Designing a minibinder for a Hoeflea UPF0235 protein

The surface this binder covers runs from the target's C-terminal helix across to the neighboring strands and the N-terminal segment. It is largely nonpolar, with acidic side chains at its edges. The target is the UPF0235 protein LL06_21790 from Hoeflea, or possibly one domain of it, and the binder is a helical miniprotein of 76 residues.

Target sequence: MSAWVTPRDGAIDVAIRLTPGASLDGIDGLVEDAAGGVRLKARVRAVAEDNKANRAIEKLVAKRLGITKSSVRVVSGETSRSKVLRIEGDPQDLAARLGGLVTAG

Starting binder: SEEEREREQKEALGEALEALQKGDFERFLQILEEMAKKGKISKAIKIILRANVKVMRNKKERKELEKFLREVEKNQ

Structure prediction before any mutation:
């Protein structure tokens, strides 16, 4: 099973699957691709242009985790629906918060 | 029902993760064990728990959670 969360020093990397241009912002749980990779599935209202979707997912995740927006950055897949977010903070605390976020639906 | 069981599992995991955040590993593991007694733990929940294993600093607690996950995978 591929890891959707990867620890870093002072951060975690989170694999996401992002749908831009949706009717509502939201985090929809986990999805698995055909190769067995797991991603956090999310939707944002922002369209996929001029980094609007990237800024929107950064803001959404930061808000849901209760951390500052500057702590969340897209670090991979800037022009793809398959992205990686880097989230600064204590990895143990962040992974627990992220798990709670996913279970809250 | 399947929907009700999934909802109950999600609520229980939320409580367990709150306990883990507060440093109460005993309660965290107790909630997980109670979940496993009630039914098959969903694949999504196992994936979430494995992410937490990767980041745990306390080696004894990490090994206990790993053991729990292996037992669930073997017995369910």
């Amino acid at each position: 099973m591929s890891a959707w969360v990867t620890p870093r020093d002072g951060a975690i990397d989170v694999a996401i699957r992002l749908t831009p241009g949706a009717s509502l912002d939201g985090i929809d749980g986990l999805v698995e691709d055909a190769a067995g990779g797991v991603r956090l599935k999310a939707r944002v209202r922002a369209v996929a242009e001029d980094n609007k979707a990237n800024r929107a997912i950064e803001k959404l995740v930061a808000k849901r985790l209760g951390i500052t927006k500057s702590s969340v950055r897209v670090v991979s897949g800037e022009t793809s629906r398959s992205k990686v977010l880097r989230i600064e903070g204590d990895p143990q605390d962040l992974a627990a918060r992220l798990g709670g976020l996913v279970t809250a639906g | 029902s399947e929907e009700e069981r999934e909802r109950e599992q999600k609520e229980a995991l939320g409580e367990a993760l709150e306990a883990l955040q507060k440093g109460d590993f005993e309660r965290f593991l107790q909630i997980l064990e109670e979940m496993a007694k009630k039914g098959k733990i969903s694949k999504a929940i196992k994936i979430i728990l494995r992410a937490n294993v990767k980041v745990m600093r306390n080696k004894k607690e990490r090994k206990e959670l790993e053991k729990f996950l292996r037992e669930v995978e073997k017995n369910q």

Every structure and every verdict on binding here comes from computation, not experiment.

At the start, L13, L17 and Q21 in the binder's first helix lie along the target's C-terminal helix. The binder's third helix supplies I47, I48, A51, N52 and V55 to the middle of the interface. On either side, binder K43 forms a salt bridge with target E32, and binder R57 forms one with target D90. Each variant is built on the running best and compared with it, and substitutions always refer to the binder.

In terms of predicted binding, Q21R makes the binder far superior to the starting design. The glutamine simply rests against target A96. Arginine keeps that contact, extends along target R97 and forms a salt bridge with target D93. Pairing with the aspartate seems to outweigh the cost of sitting near the positive charge of R97. Q21R is carried forward.

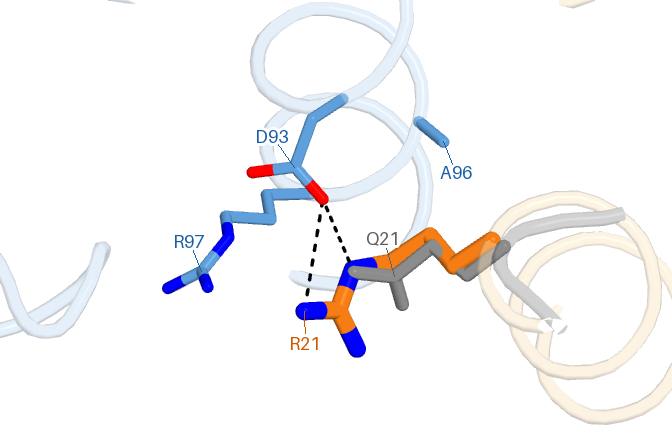
Q21R beside target D93, A96 and R97, with the old side chain in gray, the new one in orange and target residues in blue. Only one of the repeated predictions is pictured each time, with dashes for its possible hydrogen bonds; only those that persist from model to model count as bonds in the text.

With M56I, the binder is predicted to bind the target less tightly. This position lies in the loop after the third helix, and both side chains only graze target Q92, so the contacts do not explain the loss. Methionine stays.

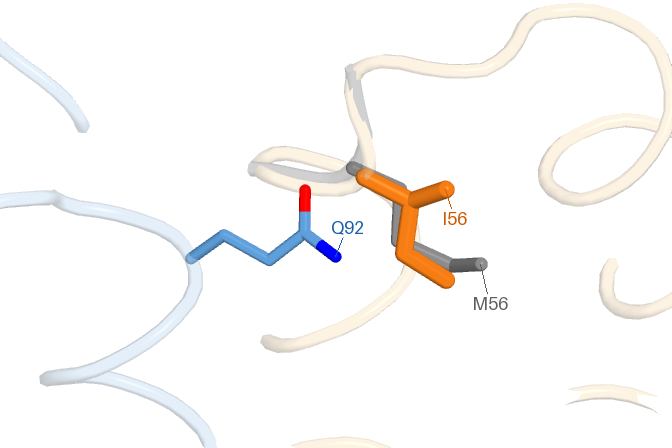
M56I near target Q92.

Per the model, K10S with A51M probably leaves recognition of the target intact. Serine, in the first helix, touches target T103 as lysine does. Methionine keeps the alanine's contacts with target W4 and V5 and reaches on to A95 and L98. Meanwhile, binder I47 loses touch with target V38, and binder V55 with target A95, so gains and losses may cancel. Neither substitution is kept.

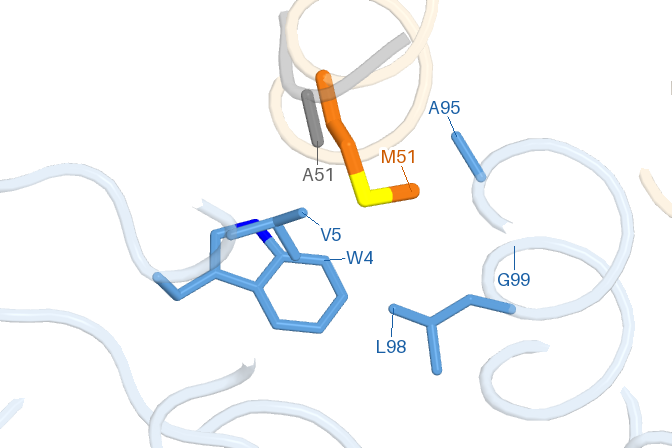
A51M among target W4, V5, A95, L98 and G99.

V55A with R57V presumably makes the binder far inferior to the running best in computed binding. The model can no longer place it on the target with confidence. In the running best, binder V55 nestles among target P7, P91, Q92 and A95, while binder R57 pairs with target D90 and hydrogen bonds through its backbone to target Q92. The pair removes both nonpolar bulk and a charge, and either could matter. It is dropped.

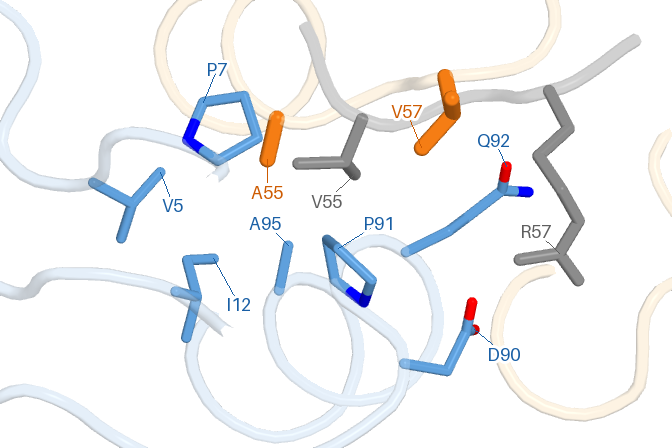
V55A and R57V with target V5, P7, I12, D90, P91, Q92 and A95.

With I48Q and V55F, the binder appears in the prediction to bind much less tightly. Again no reliable binding position emerges. Binder I48 normally lies against target G99 and V102, a nonpolar spot where a glutamine amide may find no partner, and phenylalanine needs much more room than valine. The two effects cannot be separated, and the running best stands.

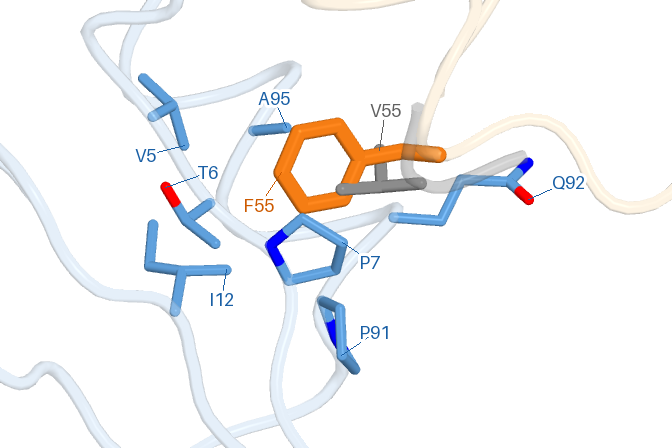
V55F with target V5, T6, P7, I12, P91, Q92 and A95.

Per the model, A44E probably enhances recognition of the target. The alanine, in the third helix, hardly reaches target L30. Glutamate lies against target L30 and V102 and hydrogen bonds to the backbone of L30. Its methylene groups can cover nonpolar surface while its carboxylate accepts a bond from a backbone NH, which plausibly accounts for the gain, even though binder I47 loses contact with target W4. A44E joins the running best.

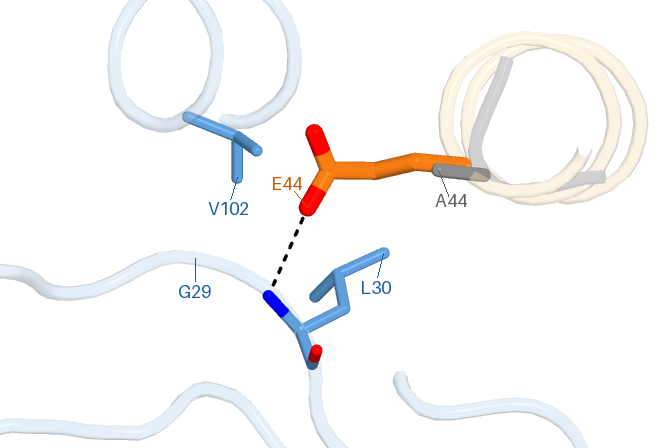
A44E beside target G29, L30 and V102.

For predicted binding, R21F makes the binder inferior to the running best. The ring rests against target D93 and R97, but the salt bridge and the contact with target A96 disappear, and binder K10 comes away from target T103. Together with the result for glutamine, this suggests that position 21 benefits from charge pairing more than from bulk. Arginine stays.

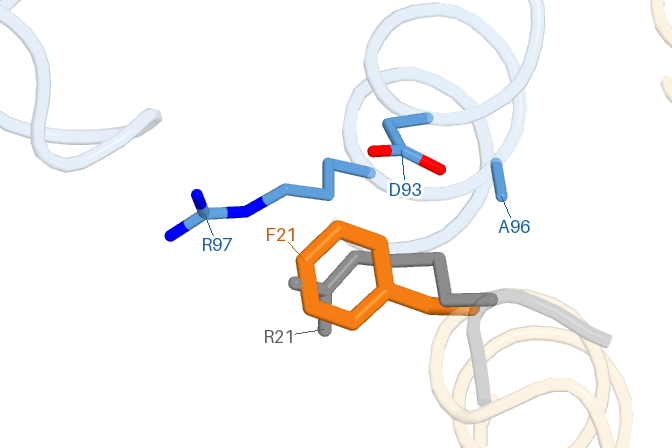
R21F beside target D93, A96 and R97.

With I47L and R50K, the modelled binder appears to bind about as tightly as before. Leucine covers target L30 and V38 as isoleucine does, and a backbone hydrogen bond to target W4 appears. At position 50, arginine and lysine both just brush target M1. These conservative changes leave the chemistry of the third helix much the same, and neither is adopted.

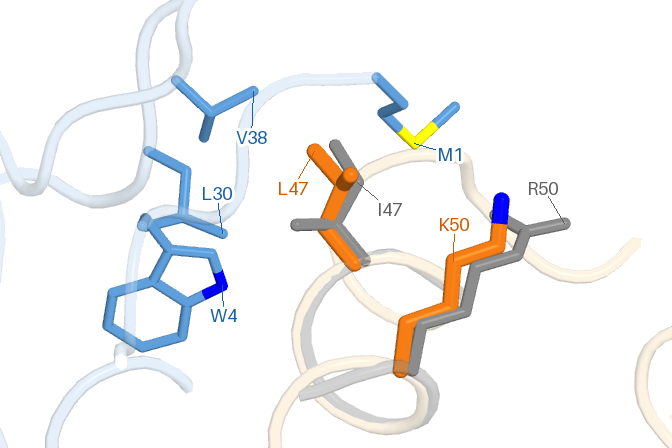
I47L and R50K with target M1, W4, L30 and V38.

In the model, L13K probably impairs recognition of the target severely. Lysine retains the leucine's contact with target T103 and adds a hydrogen bond to the backbone of target G99, while binder R21 settles against target D93. The added contacts give no hint of a loss. One possibility is that a charge is costly where a leucine helps seal the first helix against the target and the binder's own core. Leucine stays.

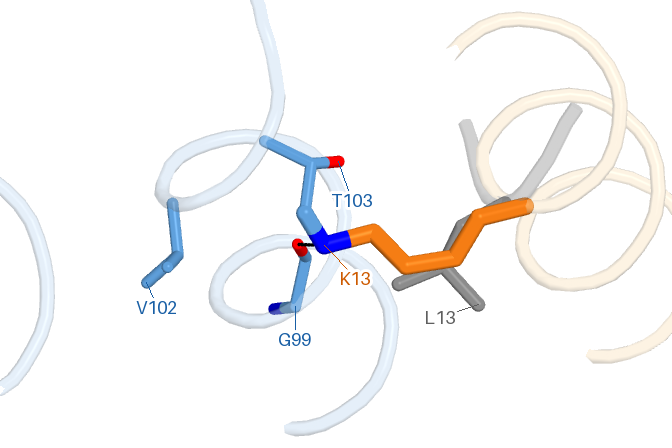
L13K beside target G99, V102 and T103.

As far as computed binding goes, I47F with R57Y makes the binder far inferior to the running best. Phenylalanine keeps the contacts with target L30 and V38 and adds M1. Tyrosine preserves the backbone bond to target Q92, but offers target D90 a neutral hydrogen bond in place of a salt bridge. Binder K54 also loses its hydrogen bond to the backbone of target V5. The missing charge pair is a reasonable suspect, although neither substitution is tested alone. Both are discarded.

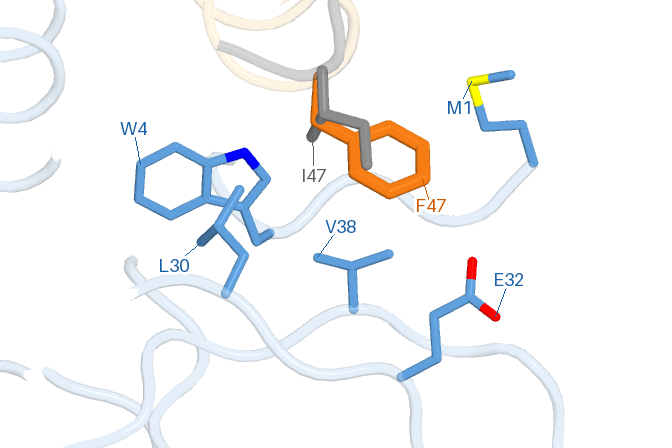
I47F with target M1, W4, L30, E32 and V38.

With V55H, the binder is expected to bind much less tightly. Histidine still touches target P7, P91 and A95, but leaves Q92 and reaches toward V5 and I12. Binder N52 gains a hydrogen bond to the backbone of target A95. The likely difficulty is that a polar ring now sits in a mostly nonpolar hollow, where its nitrogens are poorly satisfied. Valine stays.

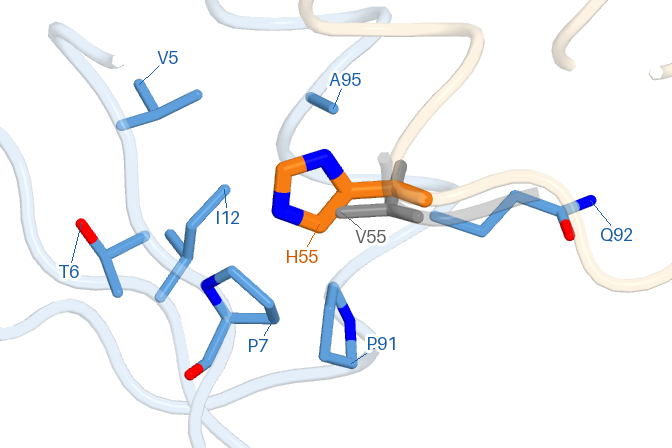
V55H among target V5, T6, P7, I12, P91, Q92 and A95.

Per the model, I47Y with K54L probably improves recognition of the target. Tyrosine keeps the isoleucine's contacts with target L30 and V38, spreads to M1 and E32, and forms hydrogen bonds to E32 and, through its backbone, to W4. Leucine gives up the lysine's bond to the backbone of target V5 and only skims target A3, V5 and P7, while binder V55 loses contact with P7. A ring with a hydroxyl looks well suited to a nonpolar patch bordered by a glutamate, but the credit belongs to the pair. Both are carried forward.

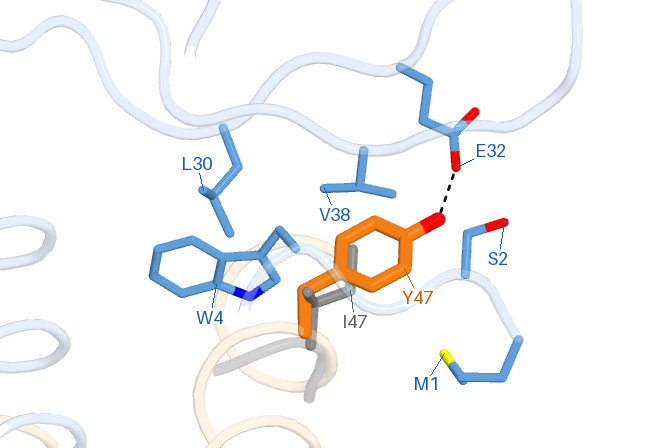
I47Y with target M1, S2, W4, L30, E32 and V38.

In predicted binding, K10R leaves the binder far inferior to the running best. Lysine touches target T103, whereas the arginine variant has no dependable placement on the target. The charge is unchanged, and serine was tolerated here alongside A51M, so the contacts offer no clear explanation. Lysine stays.

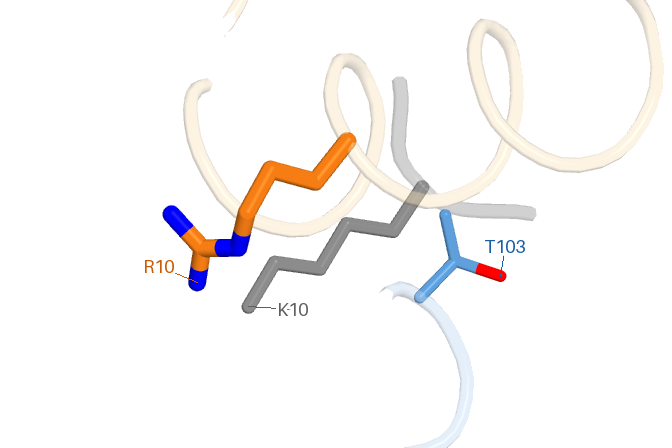
K10R near target T103, with the variant superimposed on the earlier design's pose.

With L13F and N52L, the computed binder appears to bind far less tightly. The model cannot settle on a complex. Phenylalanine adds bulk where binder L13 meets target T103. Leucine at 52 removes an amide that lies against target A95 and hydrogen bonds to the backbone of target A96, a bond no leucine side chain can make. Either change could be responsible, and neither is kept.

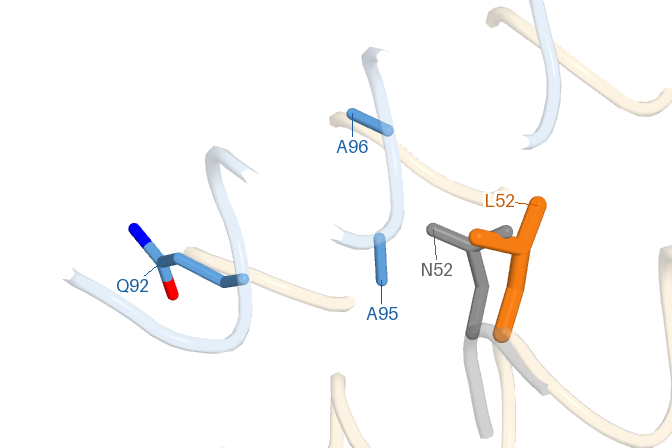
N52L beside target Q92, A95 and A96.

According to the model, K63R probably impairs recognition of the target greatly. Binder K63 sits in the fourth helix and makes no consistent contact with the target, yet with arginine the predicted complex becomes uncertain. The interface does not explain this, which is a reason for caution in reading chemistry into the other uncertain complexes. The running best is unchanged.

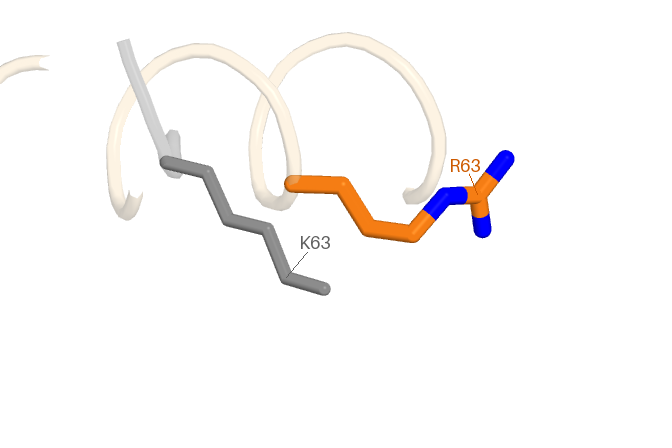
K63R, with the variant superimposed on the earlier design's pose and no target residue close enough to draw.

In terms of modelled binding, V55S makes the binder far inferior to the running best. Valine sits against target P91, Q92 and A95. With serine, the binder shifts on the target, position 55 ends up against target V38, and binder K10 loses target T103. A small polar side chain probably cannot anchor this end of the third helix. Valine is retained.

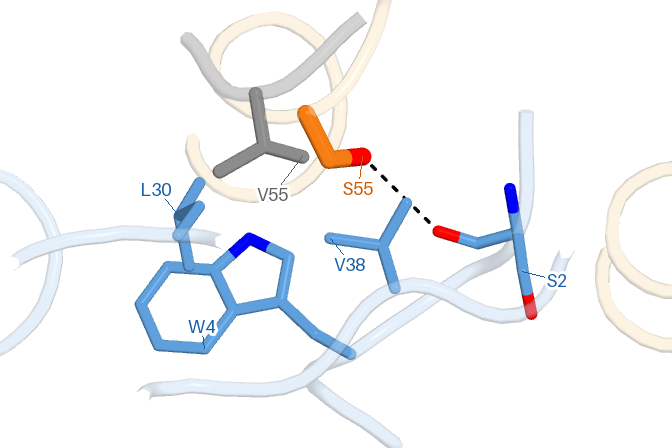
V55S with target S2, W4, L30 and V38, and the old binder superimposed on the new pose.

With L54K and V55F, the binder is predicted to bind less tightly. The restored lysine regains its hydrogen bond to the backbone of target V5. Phenylalanine keeps the valine's contacts and adds target V5, T6, P7 and I12, and binder N52 gains a bond to the backbone of target A95. The ring can evidently be accommodated, but a wider footprint does not ensure a better fit. Strain at 55 or the loss of leucine at 54 could be the cause, and the pair is set aside.

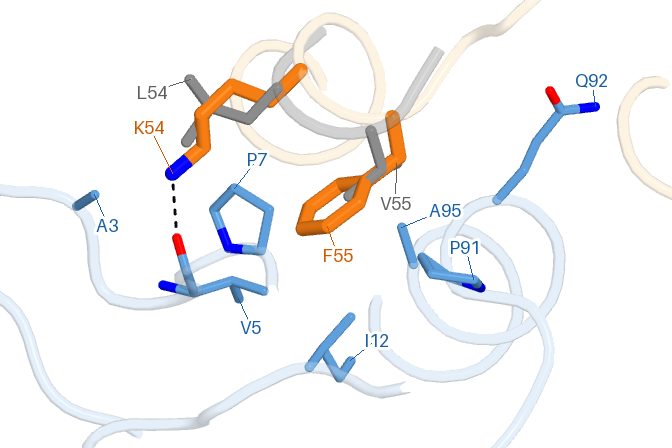
V55F and L54K with target A3, V5, P7, I12, P91, Q92 and A95.

Per the model, R21H with R57N probably weakens recognition of the target sharply. No trustworthy arrangement of the complex remains. The two arginines pair with target D93 and D90, and their replacements are shorter and largely or wholly uncharged. Losing both salt bridges is a plausible cause, though the share of each is unknown. Both arginines stay.

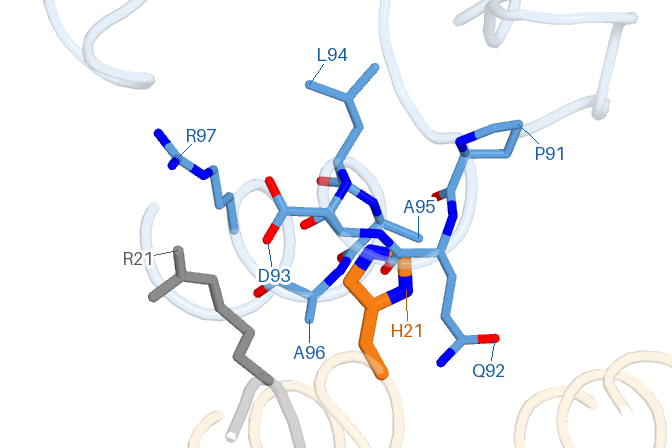
R21H near target P91, Q92, D93, L94, A95, A96 and R97, with the variant superimposed on the earlier design's pose.

The best design overall carries Q21R, A44E, I47Y and K54L. It is predicted to bind far better than the starting design, and its interface is modelled with confidence.

Final binder: SEEEREREQKEALGEALEALRKGDFERFLQILEEMAKKGKISKEIKYILRANVLVMRNKKERKELEKFLREVEKNQ

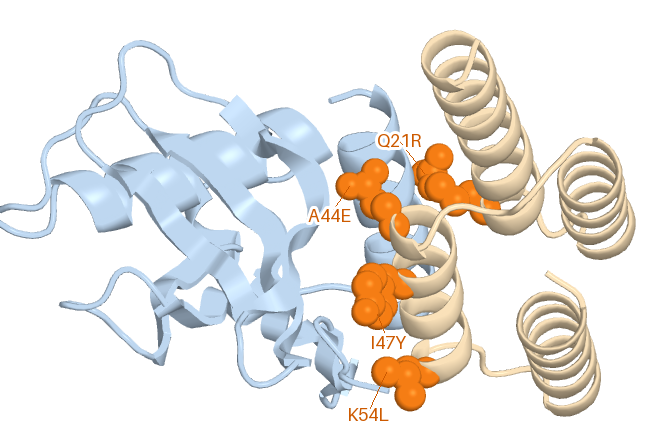
The final complex, with the target in pale blue, the binder in pale orange and the side chains that differ from the start as orange spheres.

The predictions favor a binder that covers this target's nonpolar center and meets its acidic edges with positive charge. Arginine at binder position 21, facing target D93, has the clearest support. Binder R57 and K43 pair with target D90 and E32. Every variant that replaces R57 fares far worse, though always with a second substitution, and K43 is untested.

Along the third helix, the model favors glutamate at 44 to reach the backbone of target L30, and tyrosine at 47, together with leucine at 54, to cover target L30 and V38 while bonding to E32. Position 55 does best with a compact nonpolar valine against target P91, Q92 and A95. Binder L13, L17, I48, A51 and N52 fill out the interface, with the asparagine bonding to the target's backbone, although the evidence for each varies and only L13 is changed alone.

The predictions argue against polar side chains at 55, lysine at 13 and trading away the arginines that face the aspartates. They also discourage M56I, K10R and K63R, for reasons the contacts do not reveal. Extra contacts alone are a poor guide on this surface, where the favored side chains tend to match the charge, polarity and shape of the spot they cover.